Substitutions in a nanobody directed at a Rhodococcus DUF6197 family protein

The target is a DUF6197 family protein from Rhodococcus, possibly a single domain of it: MSTGMRLDISAVLNEAAEAIEREGWGQGEYRNPRTGCLCALGAIRVATGVDQDQERIRDYFKAVDALVKHVGDVAVWNDETDRTQAEVVAKLREAAKGCEVSL

The starting nanobody, numbered sequentially rather than by an antibody scheme: QVQLQESGGGLVQAGGSLRLSCAASGRARVDSDDAWFRQTPGKEREFVAAIKLIWEKGLYADSVKGRLTISRGNAKNTVSLQMNVLKPDDTAVYYCAAQRKVIAKQRMYWGQGTQVTVSS

Predicted structure:
């Protein structure tokens, strides 16, 4: 089984989706300082806690790459004019499921 | 508009060493977290190493721990991956990635990749 110290990347991606659902979805910034809304990358930052724990940078990059495999450049994809919160949440959860089939 | 370019790849015998570099052009790499990934044909890209802007300690995939070292150059416009005791399984295209933090806008940049081939 995976260790408890290395959070499952699937769990990180699901937590990122939940963070967007709680805080709201945004574009252009990791977190909008006025509204608290999170872009996809910002949500993954929150889910890993990488800003508070430098050892989480590995988990952050792994989770981002998992999403890259589904959408390509995450920042560009997140910031497309017609993008919606529902699409971003769904893709985070899709990427999370992709990690679960891998051991 | 940052562009990343990897260099230092090539053919090396098993047990040998290579040093990869990732240079940023356009805007300086003053405020970024950096990573290396690699991809073997027919497989998914995998994480290799990462380093945060202000931290000197690299973090590594288990498969490369103790053999590979990520570091920043003196001018902080390059990130390097020192690769020692190379194995045929290290054969891959290596990509650098940078996540910029200076601008309020989110941005992640990827390089074009450099081939590393380790022969037995």
């Amino acid at each position: 089984m995976s260790t408890g110290m290395r959070l499952d990347i699937s769990a990180v991606l699901n937590e990122a989706a939940e963070a967007i659902e709680r805080e709201g979805w945004g574009q252009g910034e990791y977190r909008n300082p006025r509204t608290g809304c999170l872009c996809a990358l910002g949500a993954i930052r929150v889910a890993t806690g990488v800003d508070q724990d430098q050892e989480r940078i590995r988990d952050y990059f792994k989770a981002v790459d998992a999403l890259v495999k589904h959408v390509g450049d995450v920042a560009v994809w997140n910031d497309e004019t017609d993008r919606t919160q529902a699409e971003v949440v769904a893709k985070l959860r899709e990427a999370a499921k992709g990690c679960e089939v891998s051991l | 508009q940052v562009q990343l370019q990897e260099s230092g790849g090539g053919l090396v015998q098993a047990g040998g060493s290579l040093r990869l570099s990732c240079a940023a052009s356009g805007r300086a790499r003053v405020d970024s977290d950096d990573a290396w990934f690699r991809q073997t044909p027919g497989k998914e890209r995998e994480f290799v190493a990462a380093i945060k802007l202000i931290w000197e300690k690299g973090l590594y995939a288990d498969s490369v721990k103790g053999r590979l070292t990520i570091s920043r150059g003196n001018a902080k416009n390059t990130v390097s991956l020192q690769m020692n005791v190379l194995k045929p399984d290290d054969t891959a295209v290596y990509y650098c990635a940078a996540q910029r933090k200076v601008i309020a806008k989110q941005r992640m940049y990827w390089g074009q990749g450099t081939q590393v081939t380790v022969s037995s």

All structures and binding effects here are computed predictions, not measurements.

Round 1 makes p.Gln106Asp in the binder's CDR3, where glutamine rests against target Tyr30, Leu41 and Ala75. Taken on its own, the substitution appears to disfavor predicted binding. The variant has no reliable placement on the target. A short, charged side chain probably suits this partly nonpolar site poorly, especially with target Asp79 nearby. The starting design remains the current lead.

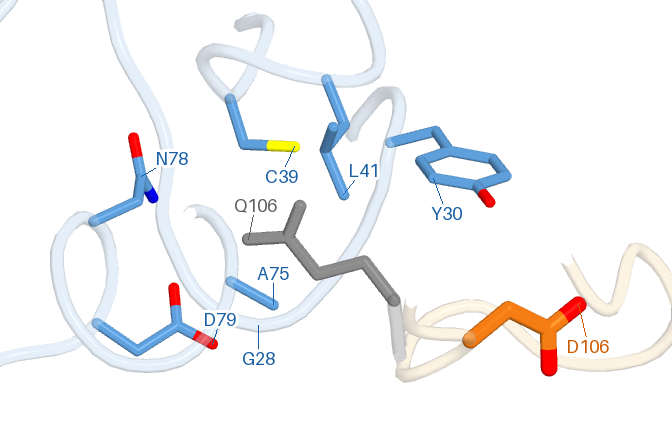
p.Gln106Asp near target Tyr30, Leu41, Ala75 and Asp79, with the old side chain gray, the new one orange and target residues blue. Each close-up shows one of several predicted models, with close polar atoms joined by dashes; only those that persist from model to model count as bonds in the text.

Round 2 makes p.Asp33Asn in CDR1, where aspartate lies against target Ile57 and Phe61. The modeled change appears to impair binding, and is dropped. No dependable complex emerges. Asparagine may give up the charge without offering these hydrophobic neighbors anything in return.

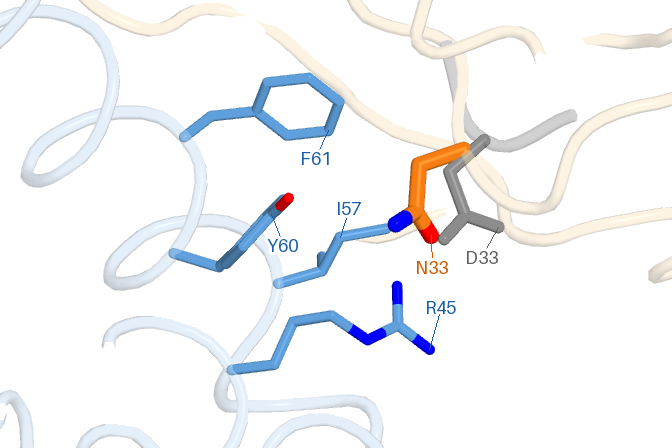
p.Asp33Asn beside target Arg45, Ile57, Tyr60 and Phe61.

Round 3 combines p.Ala35Tyr + p.Lys105Arg + p.Gln106Asp. Binder Ala35 in CDR1 meets target Phe61, Lys105 in CDR3 meets target Gly28, and Gln106 sits as in round 1. If all three are made, binding is likely to be much poorer, so the current lead stands. The docking is uncertain. Asp106 is already unfavorable alone, and tyrosine may crowd target Phe61, but the added cost cannot be assigned.

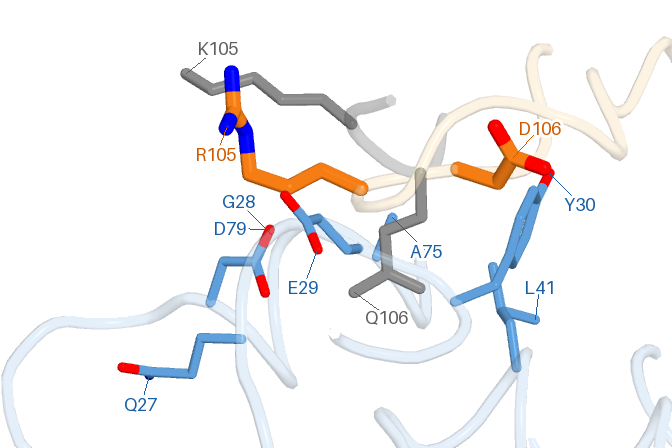
p.Gln106Asp and p.Lys105Arg, overlaid on the earlier design's pose, near target Gly28, Tyr30, Leu41 and Asp79.

Round 4 combines p.Asp34Ala + p.Ala50Asp + p.Ala104Pro. Binder Asp34 grazes target Phe61, Ala50 in CDR2 sits against target Ile57 and Phe61, and Ala104 skims the target loop from Gly28 to Tyr30. Taken together, these appear to strongly disfavor predicted binding, and none is kept. No trustworthy pose results. Burying a carboxylate against the hydrophobic face of a helix is a plausible cause, though it is not tested separately.

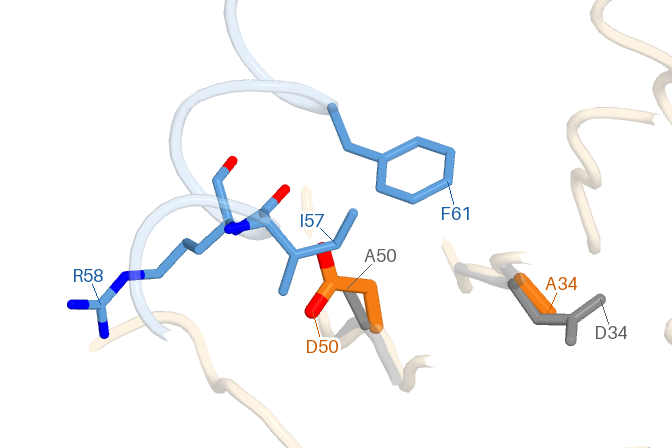
p.Ala50Asp and p.Asp34Ala, overlaid on the earlier design's pose, beside target Ile57, Arg58 and Phe61.

Round 5 makes p.Gln106His, replacing the glutamine that touches target Tyr30, Leu41 and Ala75. What is modeled here appears to enhance binding, and the variant becomes the current lead. Histidine keeps those neighbors, reaches target Gly28, Glu29, Cys39 and Asn78, and hydrogen-bonds to the Gly28 backbone and to Asp79. A compact ring with polar nitrogens seems well matched to a site that offers both packing and hydrogen-bond acceptors.

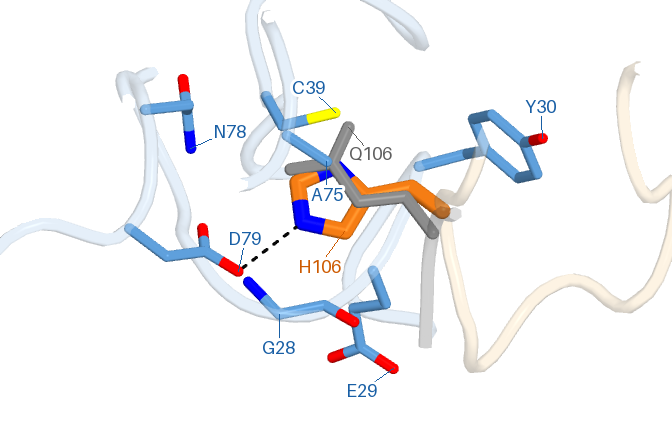
p.Gln106His among target Gly28, Glu29, Tyr30, Cys39, Ala75, Asn78 and Asp79.

Round 6 makes p.Ala35Thr at the CDR1 alanine facing target Phe61. With this substitution, binding is likely to be much poorer, and alanine stays. The variant cannot be placed with confidence. There may be room for little more than a methyl group here, which would also fit the result with tyrosine in round 3.

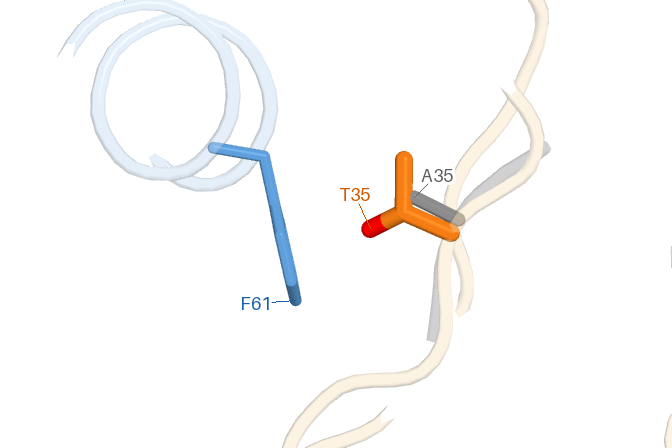
p.Ala35Thr opposite target Phe61.

Round 7 makes p.Ile103Asn in CDR3, where isoleucine only brushes target Glu29, Tyr30 and Arg31. On its own, this appears to favor predicted binding, and it joins His106 in the current lead. Asparagine has no persistent target contact, so any benefit is probably indirect. Binder Ser32 gains a hydrogen bond and Asp33 a salt bridge, both to target Arg45, although binder Lys52 also comes near that like charge. Binder Gln99 loses packing on target Tyr30 and Phe61, and a framework hydrogen bond to target Lys69 disappears.

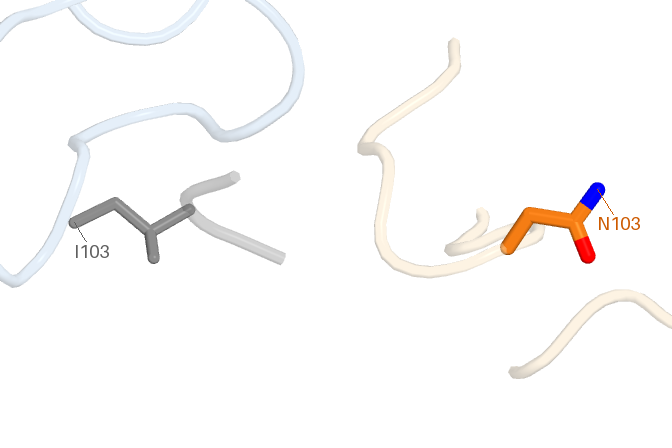
p.Ile103Asn, with the old binder overlaid on the new pose and no target residue close enough to draw.

Round 8 combines p.Ser32Tyr + p.Gln99Thr + p.His106Tyr. Binder Ser32 bonds to target Arg45, Gln99 in CDR3 hydrogen-bonds to target Tyr30 and Tyr60, and His106 now lies along target Glu29 and Tyr30, bonding to the backbone of Gly28 and Tyr30. The modeled set appears to impair binding severely and is discarded. Its pose is unreliable. Several polar contacts are disturbed at once, so no single substitution can be blamed.

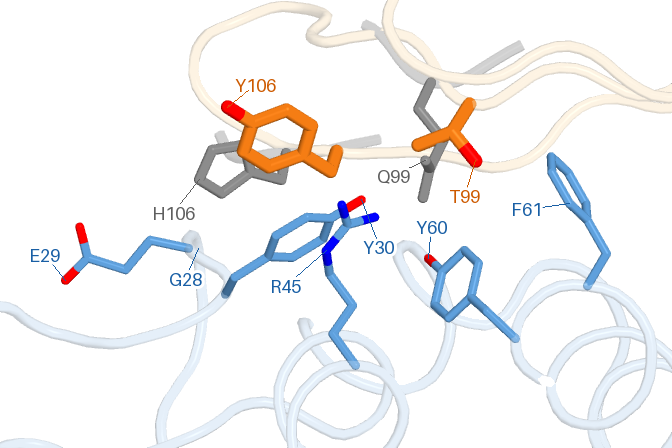
p.His106Tyr and p.Gln99Thr near target Gly28, Tyr30, Arg45, Tyr60 and Phe61.

Round 9 makes p.Met108Val in CDR3, where methionine nestles against target Tyr60, Phe61 and Val64. If it is made, binding is likely to be much poorer, so methionine is retained. Valine touches target Leu41 and Val64 but misses both aromatic rings. Binder Gln99 gains contacts, but Ala50 loses target Phe61 and the framework loses a hydrogen bond to target Arg58. The patch seems to need methionine's reach as well as its hydrophobicity.

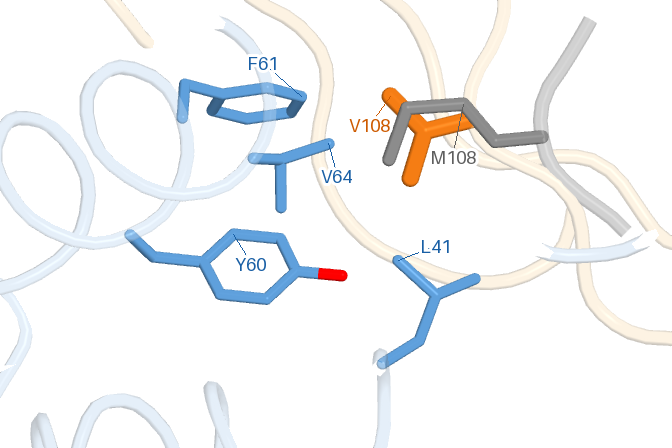
p.Met108Val among target Leu41, Tyr60, Phe61 and Val64.

Round 10 makes p.Gln99Trp, replacing the amide that bonds to target Tyr30 and Tyr60. In isolation, it appears to strongly disfavor predicted binding and is not kept. No credible complex forms in the model. The bulky indole probably cannot fit between the tyrosines or reproduce glutamine's hydrogen bonds.

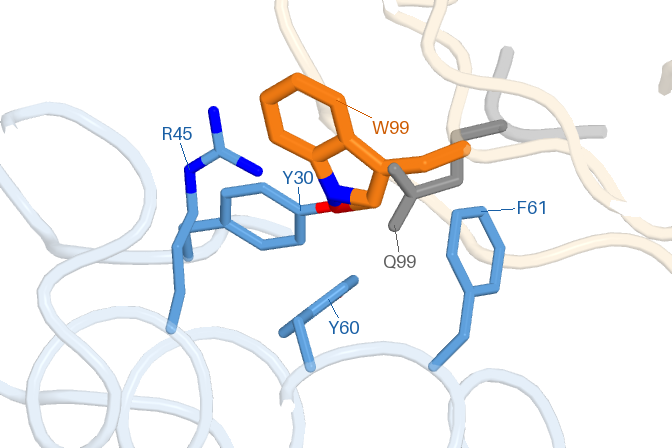
p.Gln99Trp near target Tyr30, Arg45, Tyr60 and Phe61.

Round 11 combines p.Trp55Tyr + p.Gln99Phe + p.Ala104Thr. Binder Trp55 in CDR2 leans on target Gln54, Gln99 links the two target tyrosines, and Ala104 is at the fringe of target Glu29. What is modeled appears to impair binding greatly, leaving the current lead unchanged. The placement is again doubtful. Phenylalanine has no side-chain hydrogen bonds to offer, making position 99 a suspect, though the other substitutions may contribute.

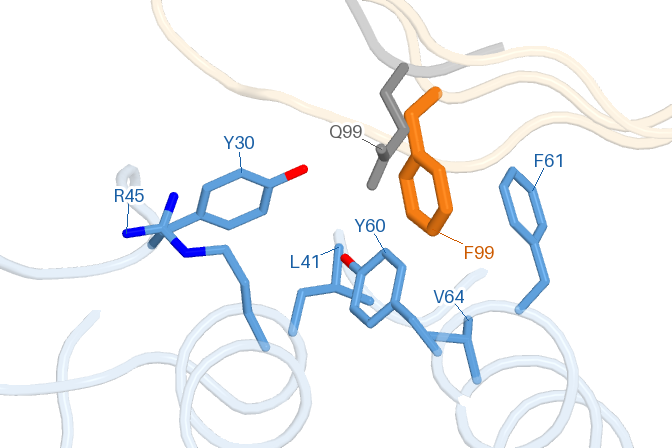
p.Gln99Phe near target Tyr30, Leu41, Tyr60, Phe61 and Val64.

Round 12 combines p.Ser32Gly + p.Lys52Met + p.Arg107Ala. Binder Ser32 bonds to target Arg45. Lys52 in CDR2 sits near that arginine, bonds to the target Val50 backbone and touches target Gln54 and Ile57. Arg107 in CDR3 forms a salt bridge with target Asp79. With all three made, binding is likely to be much poorer, and the set is dropped. Glycine has no lasting contact, methionine keeps only the packing, and alanine just grazes target Leu41 and Ala75. Relief of the charge repulsion apparently does not repay the lost polar bonds.

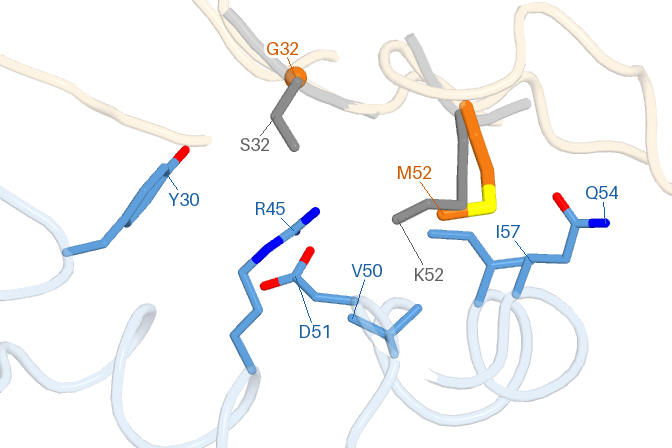
p.Lys52Met and p.Ser32Gly near target Arg45, Val50, Gln54 and Ile57.

Round 13 makes p.Asp33Ser. The aspartate now pairs with target Arg45 while still touching target Ile57 and Phe61. Taken alone, the substitution appears to strongly disfavor predicted binding, and is set aside. No dependable pose is found. Like asparagine, serine removes the charge without adding nonpolar surface to compensate.

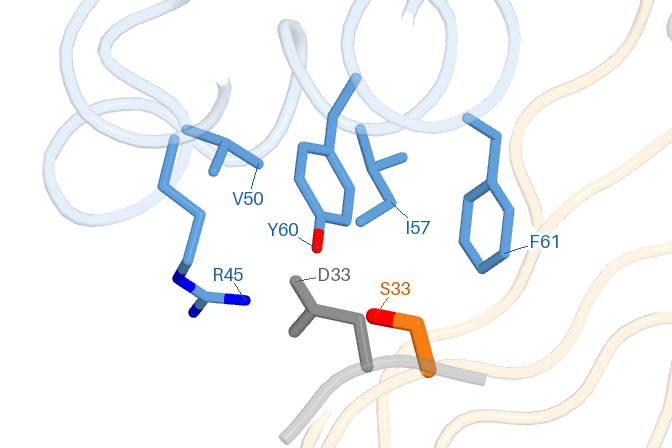
p.Asp33Ser near target Arg45, Ile57, Tyr60 and Phe61.

Round 14 makes p.Ala50Leu at the CDR2 alanine against target Ile57 and Phe61. The modeled change appears to impair binding severely, so alanine stays. The variant has no convincing placement. Leucine is chemically suited to these neighbors, which suggests that the limit here is space.

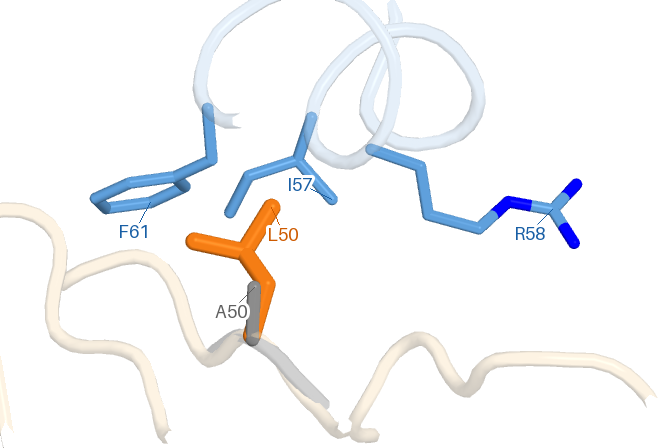
p.Ala50Leu, overlaid on the earlier design's pose, beside target Ile57, Arg58 and Phe61.

Round 15 makes p.Ser32Tyr alone, replacing the CDR1 serine bonded to target Arg45. If it is made, binding is likely to be much poorer, and the current lead holds. Tyrosine finds no stable partner, and binder Asp33 loses its salt bridge to the same arginine, despite new CDR3 contacts with target Tyr30 and Phe61. The ring may shift CDR1 so that nothing engages target Arg45. This substitution could account for round 8 by itself.

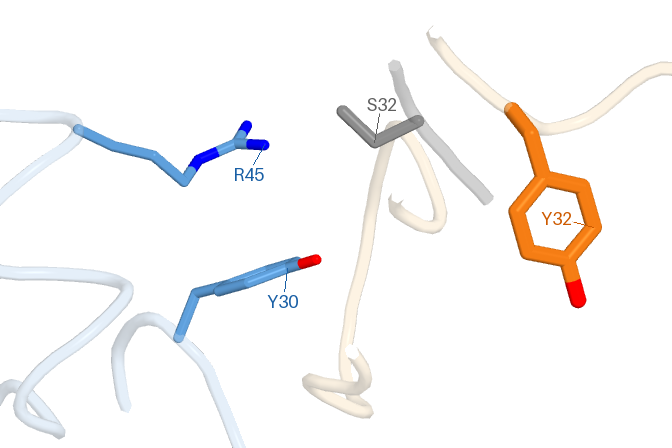
p.Ser32Tyr near target Tyr30 and Arg45.

Round 16 combines p.Asp33Ser + p.Leu59Lys + p.Lys105Arg. Binder Asp33 pairs with target Arg45, Leu59 in CDR2 rests on target Glu55 and Ile57, and Lys105 touches target Gly28. As a set, these appear to strongly disfavor predicted binding and are not adopted. The complex is too uncertain to interpret. Ser33 is very costly alone, so little is learned about the other two.

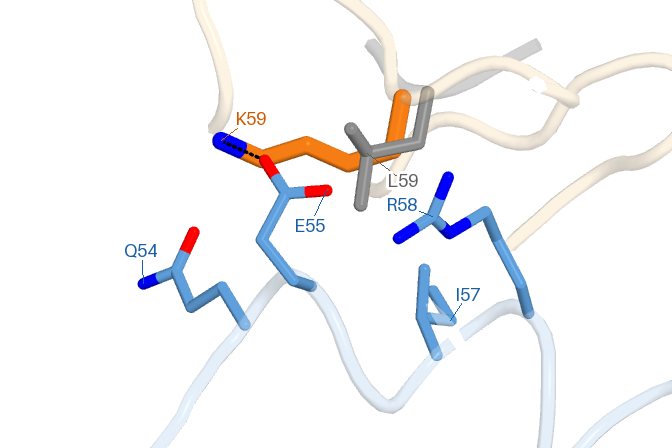
p.Leu59Lys beside target Gln54, Glu55, Ile57 and Arg58.

Round 17 makes p.His106Pro, replacing the histidine bonded to the backbone of target Gly28 and Tyr30. What is modeled appears to impair binding greatly, and histidine is kept. Proline still touches target Glu29 and Tyr30 but makes neither hydrogen bond. Binder Ser32 also loses target Arg45, and Met108 loses target Tyr60. Lacking both a backbone NH and a polar side chain, proline probably anchors the loop poorly.

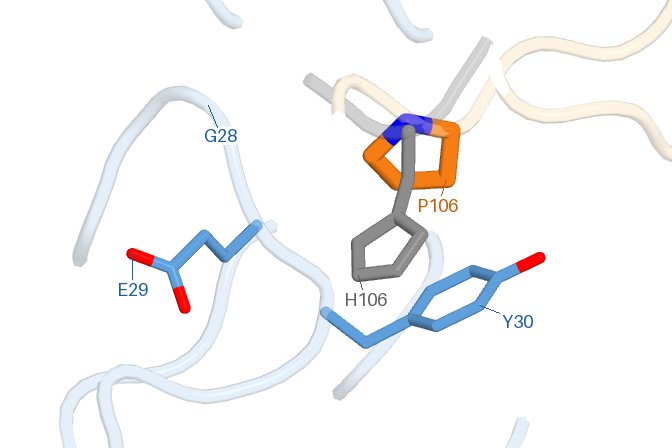
p.His106Pro beside target Gly28, Glu29 and Tyr30.

Round 18 combines p.Ser32Met + p.Asp33Met + p.Leu59His. Binder Ser32 and Asp33 both engage target Arg45, Asp33 also touches target Ile57 and Phe61, and Leu59 rests on target Glu55 and Ile57. If all three are made, binding is likely to be much better, and this becomes the current lead. Met32 has no consistent contact, Met33 lies against target Ile57, Tyr60 and Phe61, and His59 spans target Gln54, Glu55, Ile57 and Arg58. Binder Asp31 takes over the salt bridge to target Arg45, and Trp55 reaches target Ile57 as Lys52 withdraws. Fuller packing with the arginine still paired may explain the gain, but no substitution can be credited individually.

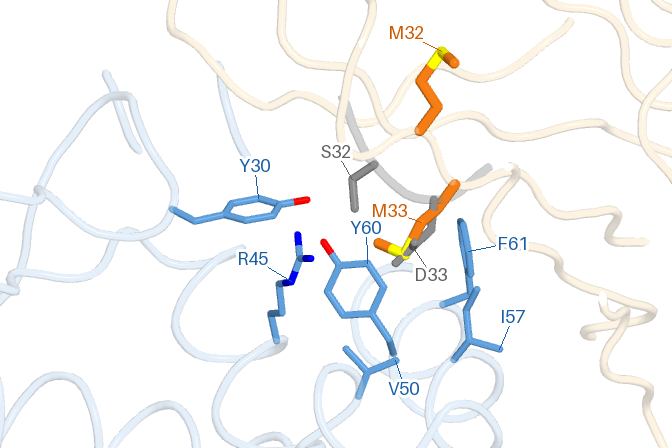
p.Asp33Met and p.Ser32Met near target Arg45, Ile57, Tyr60 and Phe61.

Round 19 makes p.Trp55Tyr in CDR2, where tryptophan covers target Gln54 and Ile57. Taken on its own, it appears to be roughly binding-neutral in the prediction, and the current lead stays. Tyrosine keeps target Gln54 but loses Ile57, and binder Gln99 loses its contacts with target Tyr30. The position seems to tolerate a smaller ring, so this substitution is unlikely to explain round 11.

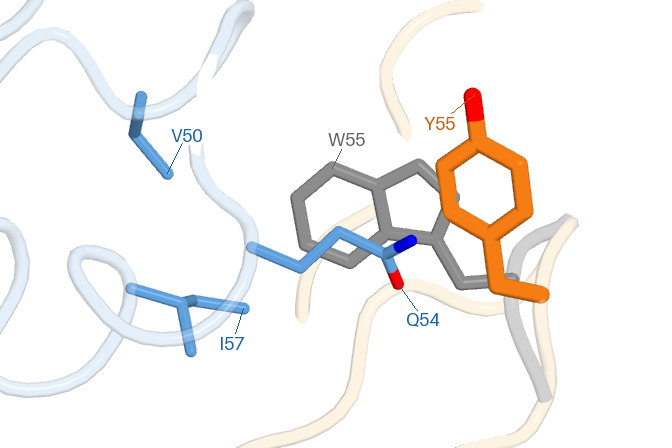
p.Trp55Tyr near target Val50, Gln54 and Ile57.

The best design overall is that of round 18, carrying p.Ser32Met + p.Asp33Met + p.Leu59His + p.Ile103Asn + p.Gln106His. It has a confidently modeled interface and is predicted to bind much better than the start.

Final sequence: QVQLQESGGGLVQAGGSLRLSCAASGRARVDMMDAWFRQTPGKEREFVAAIKLIWEKGHYADSVKGRLTISRGNAKNTVSLQMNVLKPDDTAVYYCAAQRKVNAKHRMYWGQGTQVTVSS

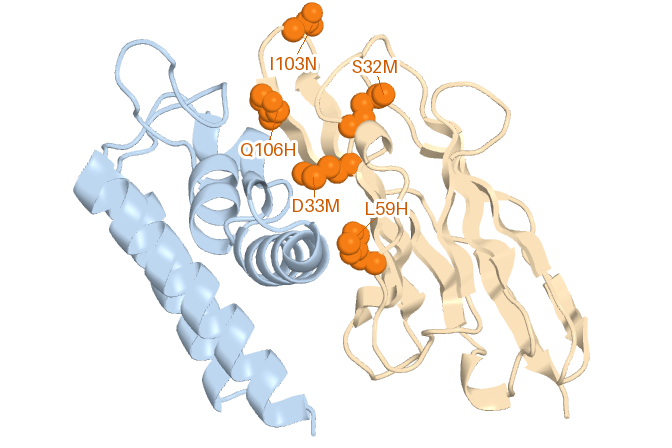
The final complex, with the target pale blue, the binder pale orange and side chains that differ from the start as orange spheres.

The predictions favor a binder that closely covers the target's helical patch of Ile57, Tyr60, Phe61 and Val64. Binder positions 35 and 50 suit alanine, 108 suits a long, flexible hydrophobe, and framework Phe37 and Phe47 flank target Phe61. Met33 and His59, favored only as a set with Met32, extend this cover, and position 55 accepts tryptophan or tyrosine. Toward target Tyr30, the predictions favor glutamine at 99, histidine at 106 and asparagine over isoleucine at 103.

Complementary charges ring this core. Binder Asp31 pairs with target Arg45, Glu44 with target Lys69, framework Arg45 with target Asp65, Lys105 with target Asp79, and Arg107 with target Asp73. The predictions argue against larger residues at 35 or 50, aromatic residues at 99, valine at 108, aspartate or proline at 106, tyrosine at 32, and small neutral polar residues at 33.